# Side-chain swaps in a minibinder for Immunity protein 10

The target is Immunity protein 10 from Gammaproteobacteria.

Target sequence: MGKLNVGQQAEIYQEITMNYCFDATHIFTQDDGYMVMIGFADDEFEPTKFVILQKAHEYDDQDKQMGMDKIHIQIEDESRSKYGGIDSIQVSEGSIKVSLSDDTKSALSIDGDIEVVVPAEHPAFEEVKFELKKICEVEQIPFSG

Starting binder sequence: MKSLAAMYFAKAATAYRIRKIERRGWEEQSEFYLNEAKKIVEETGDENFKRILEKLESLRRSR

Modelled complex:
Amino acid sequence: MGKLNVGQQAEIYQEITMNYCFDATHIFTQDDGYMVMIGFADDEFEPTKFVILQKAHEYDDQDKQMGMDKIHIQIEDESRSKYGGIDSIQVSEGSIKVSLSDDTKSALSIDGDIEVVVPAEHPAFEEVKFELKKICEVEQIPFSG
Amino acid sequence: MKSLAAMYFAKAATAYRIRKIERRGWEEQSEFYLNEAKKIVEETGDENFKRILEKLESLRRSR
Repeated sequence: MGKLNVGQQAEIYQEITMNYCFDATHIFTQDDGYMVMIGFADDEFEPTKFVILQKAHEYDDQDKQMGMDKIHIQIEDESRSKYGGIDSIQVSEGSIKVSLSDDTKSALSIDGDIEVVVPAEHPAFEEVKFELKKICEVEQIPFSG
Repeated sequence: MKSLAAMYFAKAATAYRIRKIERRGWEEQSEFYLNEAKKIVEETGDENFKRILEKLESLRRSR
């Protein structure tokens, strides 16, 4: 918290960054040998927030030429999506934080990073952590957890 | 009650995979994902997926 006038509070608003945040009560993973997907949603039947990560196991010359040689991230519909622009992924007890570049935040129409709440005892938590770690290693995305 | 999350995930996965198939010439895989796209179009009436399906079918015929 920053204060510019300690004696008389002439406050400059500290920028409030609103993360795209939800409880991931529904999680899905799929790997068909060519491509992998990890999906998080706040509800199975009436989702309002959801995040989808997808990547091919291999990238060809056309992918590289078109800028599609990076993990794809989408929230909700395809108009809010981007190839690349994930700065880091942090897995903590009960949460997964996806830190995004400014260009990616703009492409997703969000102000902050993505934060998915996944209790550590959730049946899918260890599998998702393992898959995210593998993806980050290949995509050269800083990973902690 | 229908799992809309599963539907959105299936839609995103199918679209992504179809895009990659067009460039890689995965003939047996394209048939599988053509069928998945057809199911999604039938269930949702999604005009974007219908367009993708028609495009992929056209590319296969020109080979």

All structures and outcomes here are computed predictions, with no binding measured.

## Design 1

The binder receives leucine in place of Ala13, tyrosine in place of Arg23 and threonine in place of Gln29. Computed binding goes down sharply from the starting sequence, our initial reference.

Originally, Ala13 grazes the target's Gln30, Met37 and Gln54, Arg23 forms a salt bridge with target Asp63, and Gln29 rests on target Tyr34. The variant cannot be placed reliably, and no single swap can be blamed.

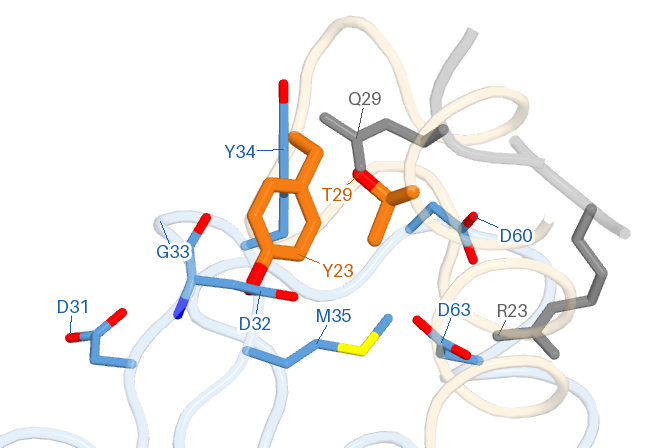
Tyrosine in place of Arg23 and threonine in place of Gln29, overlaid on the earlier pose near target Tyr34 and Asp63, with old side chains gray, new ones orange and target residues blue. The close-ups each come from a single predicted structure, whose polar contacts are dashed; some don't hold up in repeat predictions, and the text doesn't count them.

## Design 2

Tyrosine in place of Ala5 is predicted to be severely damaging.

Early in the binder's first helix, Ala5 nestles against target His26, Glu44 and Pro47, and its backbone hydrogen-bonds to that of Glu44. No dependable pose emerges with tyrosine. Such a close approach probably leaves no room for a ring.

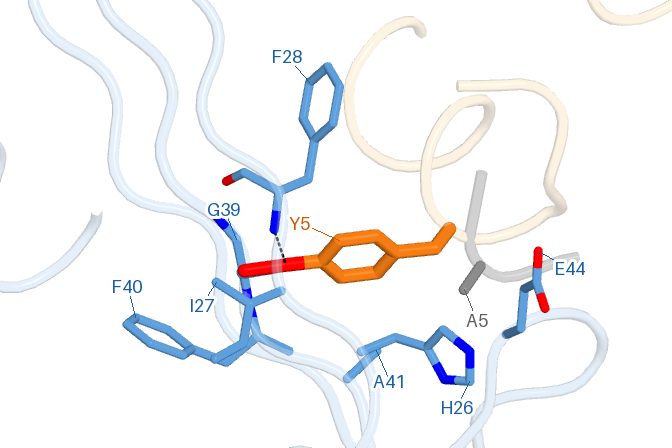
Tyrosine in place of Ala5, with target His26, Phe28 and Glu44.

## Design 3

Methionine in place of Lys20 is expected to enhance affinity, and this design becomes the reference.

On the first helix, Lys20 lies against target Met35 and pairs with target Asp63. Methionine gives up the salt bridge but keeps the packing, and the binder's Tyr33 now also reaches Met35. A more nonpolar cover over Met35 may be worth more than the charge pair.

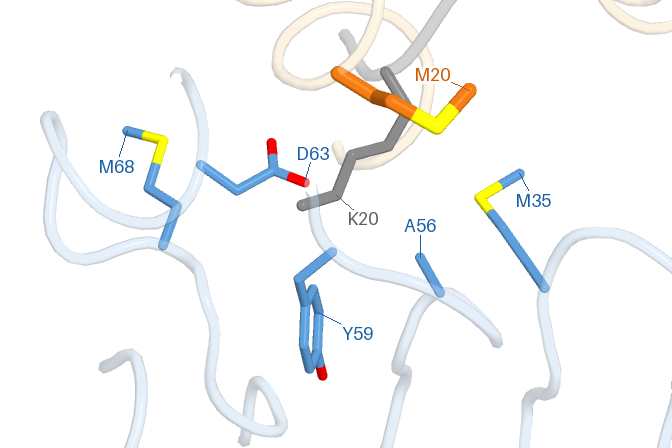
Methionine in place of Lys20, with target Met35, Asp63 and Met68.

## Design 4

This design has glutamate in place of Lys2, lysine in place of Ala15 and glycine in place of Glu28. The modelled interface improves, and all three pass into the new reference.

Before and after, binder position 2 only brushes target Phe45, position 15 only brushes target Glu78, and position 28 has no lasting partner. Elsewhere, the binder's Tyr8 leaves target Pro47 for Ile52 and a hydrogen bond to the Glu76 backbone. Lys15 may complement the nearby acidic loop, but the swaps' contributions cannot be separated.

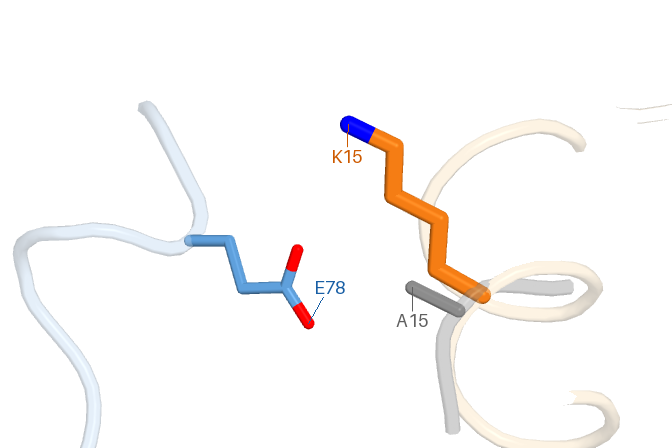
Lysine in place of Ala15, with target Glu78.

## Design 5

With aspartate in place of Ala5, computed binding goes down steeply.

Alanine's snug fit against target His26, Glu44 and Pro47 gives way to an uncertain placement of the binder. Aspartate would probably bury a negative charge beside Glu44. Together with the tyrosine result, this suggests a site with room for little beyond a methyl group.

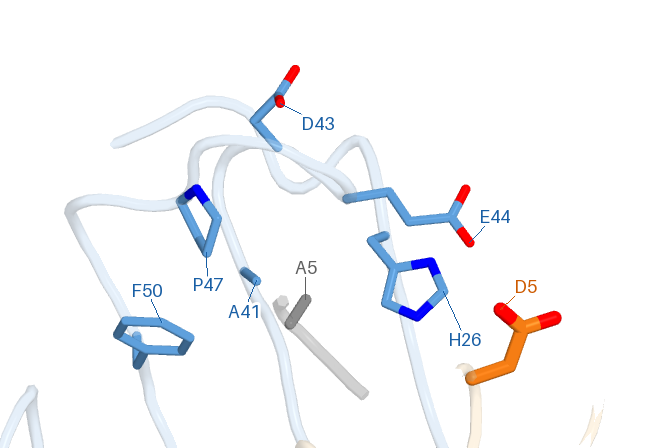
Aspartate in place of Ala5, overlaid on the earlier pose near target His26, Glu44 and Pro47.

## Design 6

Leucine in place of Ala12, histidine in place of Arg19 and glutamate in place of Gln29 are together predicted to weaken binding greatly.

In the reference, the Ala12 backbone hydrogen-bonds to target Gln54, Arg19 engages target Glu78 and Tyr83, and Gln29 meets target Tyr34. The variant finds no convincing pose. Leucine might crowd the interface and histidine might fall short of Glu78, though neither effect is isolated.

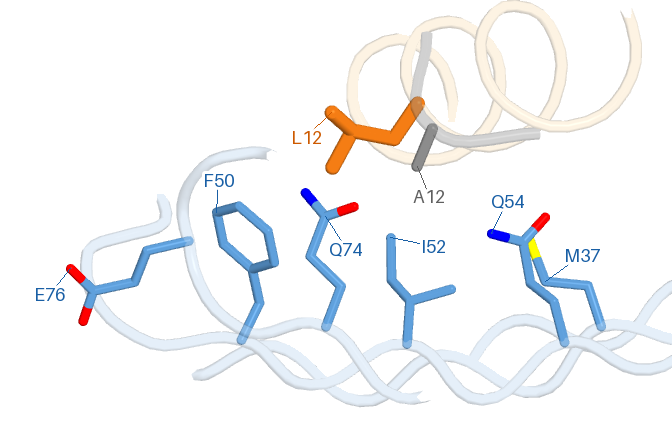
Leucine in place of Ala12, with target Met37, Ile52 and Gln54.

## Design 7

The first helix takes glutamine in place of Tyr8, tyrosine in place of Phe9 and phenylalanine in place of Tyr16. The modelled interface deteriorates badly.

Gln8 retains only target Phe50 among the tyrosine's partners. Tyr9 gains a hydrogen bond to target His26 but loses the packing that Phe9 has with Phe40, Ala41 and Phe50. Phe16 keeps its ring contacts yet, lacking a hydroxyl, drops the bond to the target's Ala56 backbone. Any of these losses could contribute.

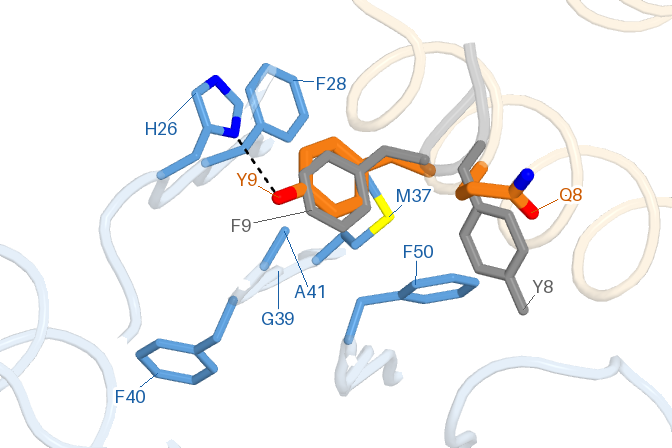
Tyrosine in place of Phe9 and glutamine in place of Tyr8, with target His26, Phe28 and Phe50.

## Design 8

On its own, glutamate in place of Gln29 is expected to reduce affinity.

Both side chains reach from the binder's second helix to target Tyr34, so the local contacts do not explain the decline. Added negative charge may be unwelcome near an acidic target loop that includes Asp32.

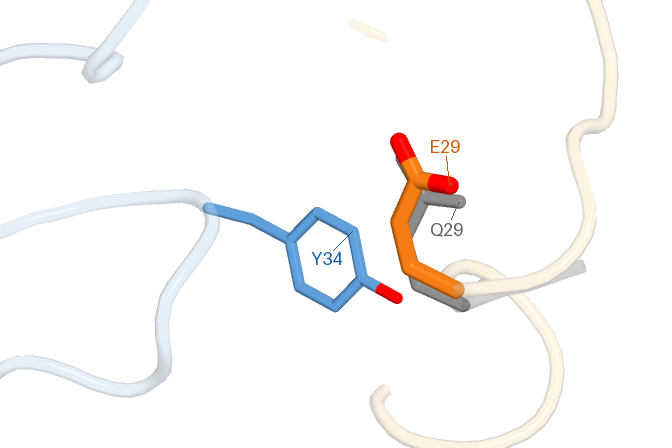
Glutamate in place of Gln29, with target Tyr34.

## Design 9

Leucine in place of Lys15 is predicted to be highly damaging.

Leucine actually sits against target Glu78, which lysine hardly reaches. However, it removes a positive charge and sets a bulky nonpolar group beside a carboxylate, perhaps hindering its hydration. Closer contact need not help when the chemistry is mismatched.

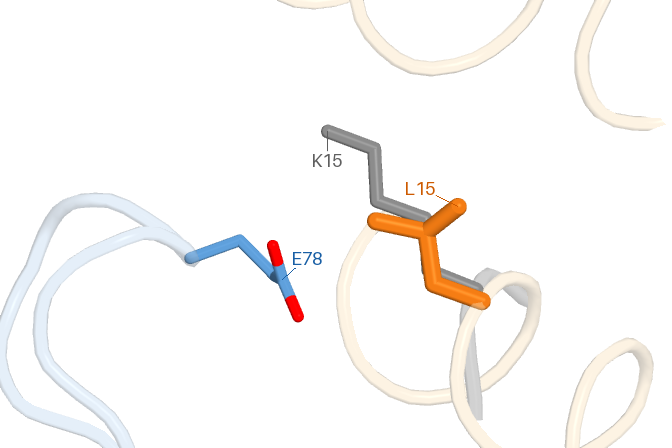
Leucine in place of Lys15, with target Glu78.

## Design 10

Glutamine in place of Tyr8, now alone, is predicted to weaken binding substantially.

Tyr8 lies against target Phe50, Ile52 and Glu76, and hydrogen-bonds to Gln74 and the backbones of Glu76 and Asp77. Glutamine keeps only the Phe50 contact, while the binder's neighbouring Phe9 loses touch with that same residue. Tyrosine apparently supplies both a packing surface and a well-placed hydroxyl. Its loss could account for much of the decline in design 7.

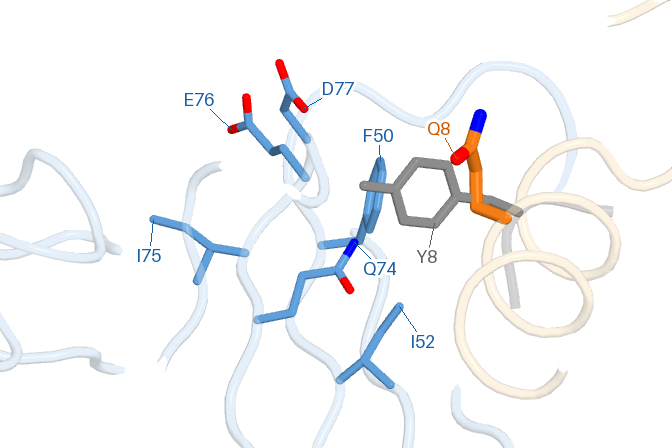
Glutamine in place of Tyr8, with target Phe50, Ile52, Gln74 and Glu76.

## Design 11

Here the binder carries leucine in place of Tyr8, serine in place of Lys11 and proline in place of Tyr16. Computed binding goes far down.

No trustworthy pose results. Lys11 has no stable target contact to lose, but leucine cannot make Tyr8's side-chain hydrogen bonds. Proline removes the ring that rests on target Met35, Gln54, Lys55 and His72, and may also kink the first helix.

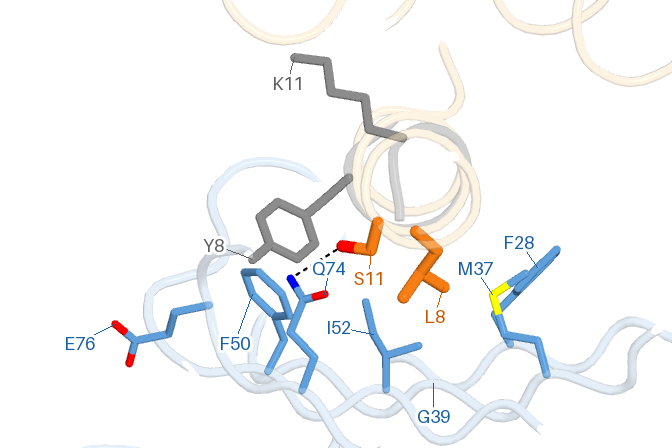
Leucine in place of Tyr8 and serine in place of Lys11, with target Phe50, Ile52 and Glu76.

## Design 12

Combining methionine in place of Glu2, leucine in place of Tyr8 and serine in place of Phe9 is expected to reduce affinity drastically.

The reference seats Phe9 in a largely nonpolar patch that includes target Phe28, Met37, Phe50 and Ile52, whereas Glu2 is peripheral. The variant's position is unresolved. Removing both adjacent rings plausibly strips out the binder's main anchor.

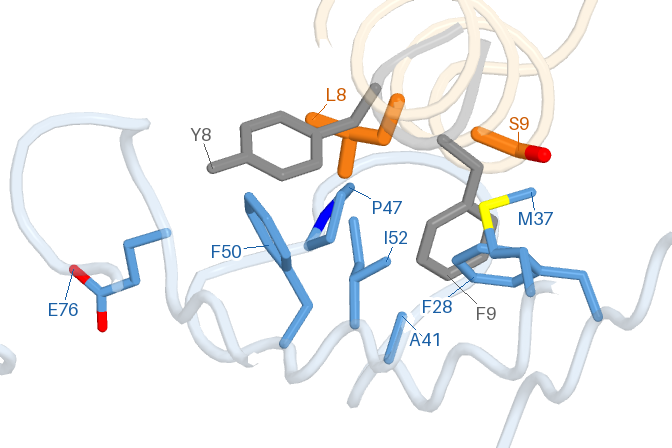
Serine in place of Phe9 and leucine in place of Tyr8, with target Phe28, Met37 and Phe50.

## Design 13

With methionine in place of Arg19, the modelled interface deteriorates markedly.

Arginine's salt bridge to target Glu78 and hydrogen bond to Tyr83 are exchanged for packing against target His72. Methionine is predicted to be advantageous next door at binder position 20, but this position faces different partners and seems to need a long, positive side chain.

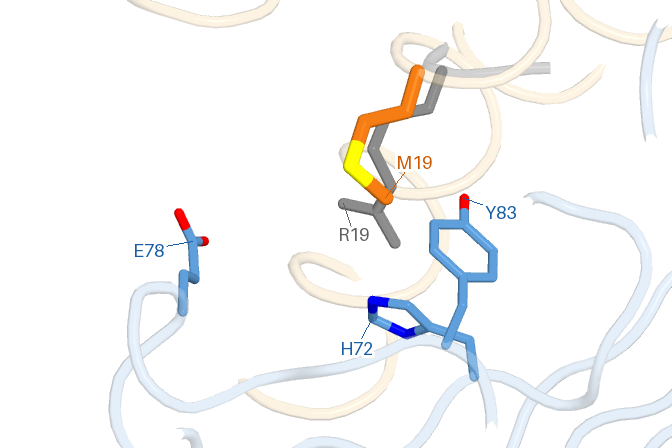
Methionine in place of Arg19, with target His72, Glu78 and Tyr83.

## Design 14

Isoleucine in place of Arg23 is predicted to be tolerated, leaving computed binding about level. The reference keeps arginine.

Near the end of the first helix, isoleucine loses the salt bridge to target Asp63 but holds on to Met66 and Met68 and adds Gln62. Packing may compensate for the missing charge. The binder's Tyr8 also slips off target Ile52 and Glu76, so that shift alone need not be costly.

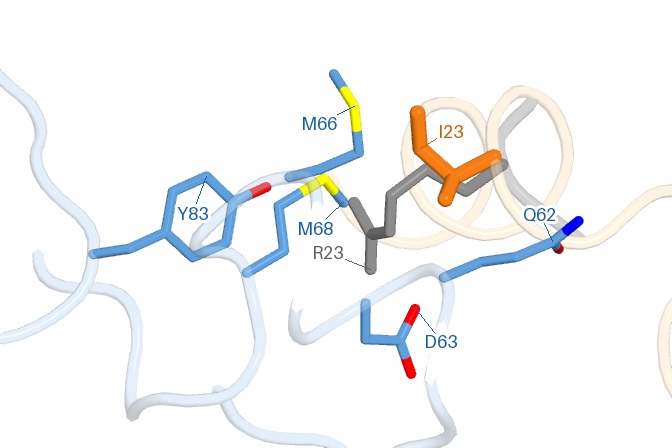
Isoleucine in place of Arg23, with target Gln62, Asp63, Met66 and Met68.

## Design 15

Asparagine in place of Arg24 is predicted to weaken binding severely.

Arg24 forms salt bridges with target Asp60 and Asp63 and a hydrogen bond to the Glu58 backbone. Short, neutral asparagine merely skims Asp60. This acidic stretch appears to call for arginine's reach and charge.

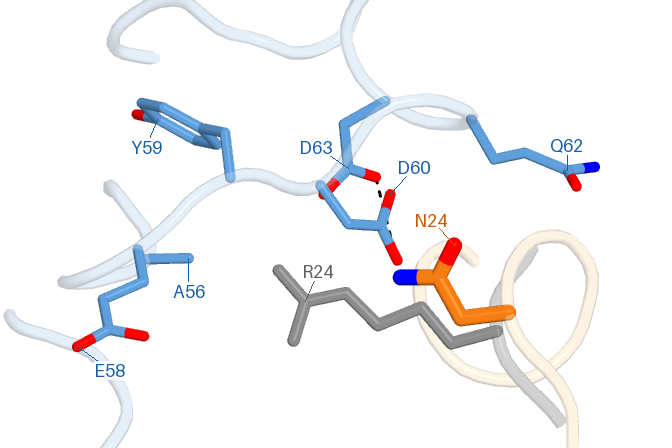
Asparagine in place of Arg24, with target Glu58, Asp60 and Asp63.

## Design 16

The swaps are phenylalanine in place of Leu4, serine in place of Arg19 and glutamate in place of Arg23. Computed binding goes down by a wide margin.

Phe4 preserves leucine's contacts with target Glu44, Phe45 and Pro47. Ser19 loses the bonds to target Glu78 and Tyr83. Glu23 still meets target Met66 and Met68 but brings its negative charge close to Asp60. Lost attraction and new repulsion are likely causes, in unknown proportions.

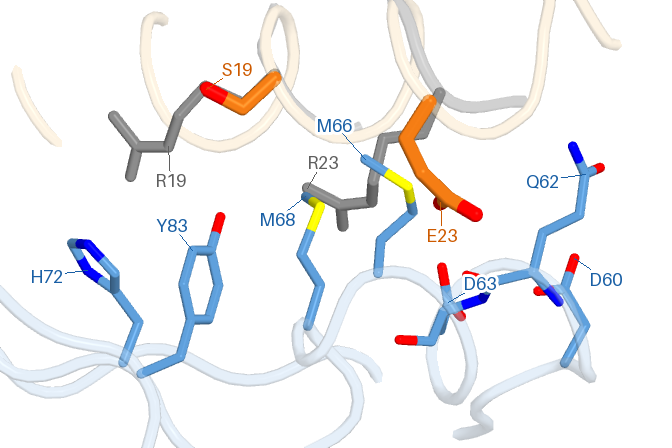
Glutamate in place of Arg23 and serine in place of Arg19, with target Asp60, Met68 and Tyr83.

## What the predictions favor

Design 4 is the best overall and is predicted to bind far more strongly than the starting binder. It carries glutamate in place of Lys2, lysine in place of Ala15, methionine in place of Lys20 and glycine in place of Glu28.

Final binder sequence: MESLAAMYFAKAATKYRIRMIERRGWEGQSEFYLNEAKKIVEETGDENFKRILEKLESLRRSR

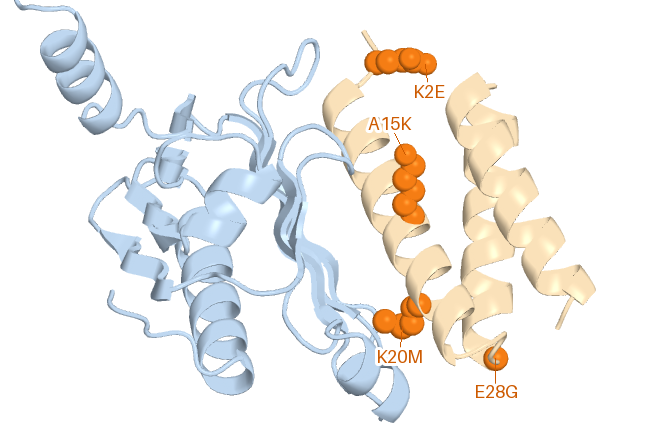
The final complex, with the target pale blue, the binder pale orange and side chains that differ from the start as orange spheres.

The binder's first helix carries most of the modelled interface. The predictions favor tiny alanine at position 5 and tyrosine, with its ring and hydroxyl, at position 8. Phe9 and Tyr16 cover the target's strands and also appear worth keeping, although they are changed only alongside other swaps. Methionine is preferred to lysine at position 20, against target Met35.

Toward the target's acidic residues, the predictions favor long, positive side chains: Arg19 and probably Lys15 for target Glu78, and Arg24 for target Asp60 and Asp63. Binder position 23 accepts arginine or isoleucine. The predictions argue against bulk or negative charge at position 5, leucine at 15, neutral replacements at 19 and 24, and glutamate at 29 and possibly 23.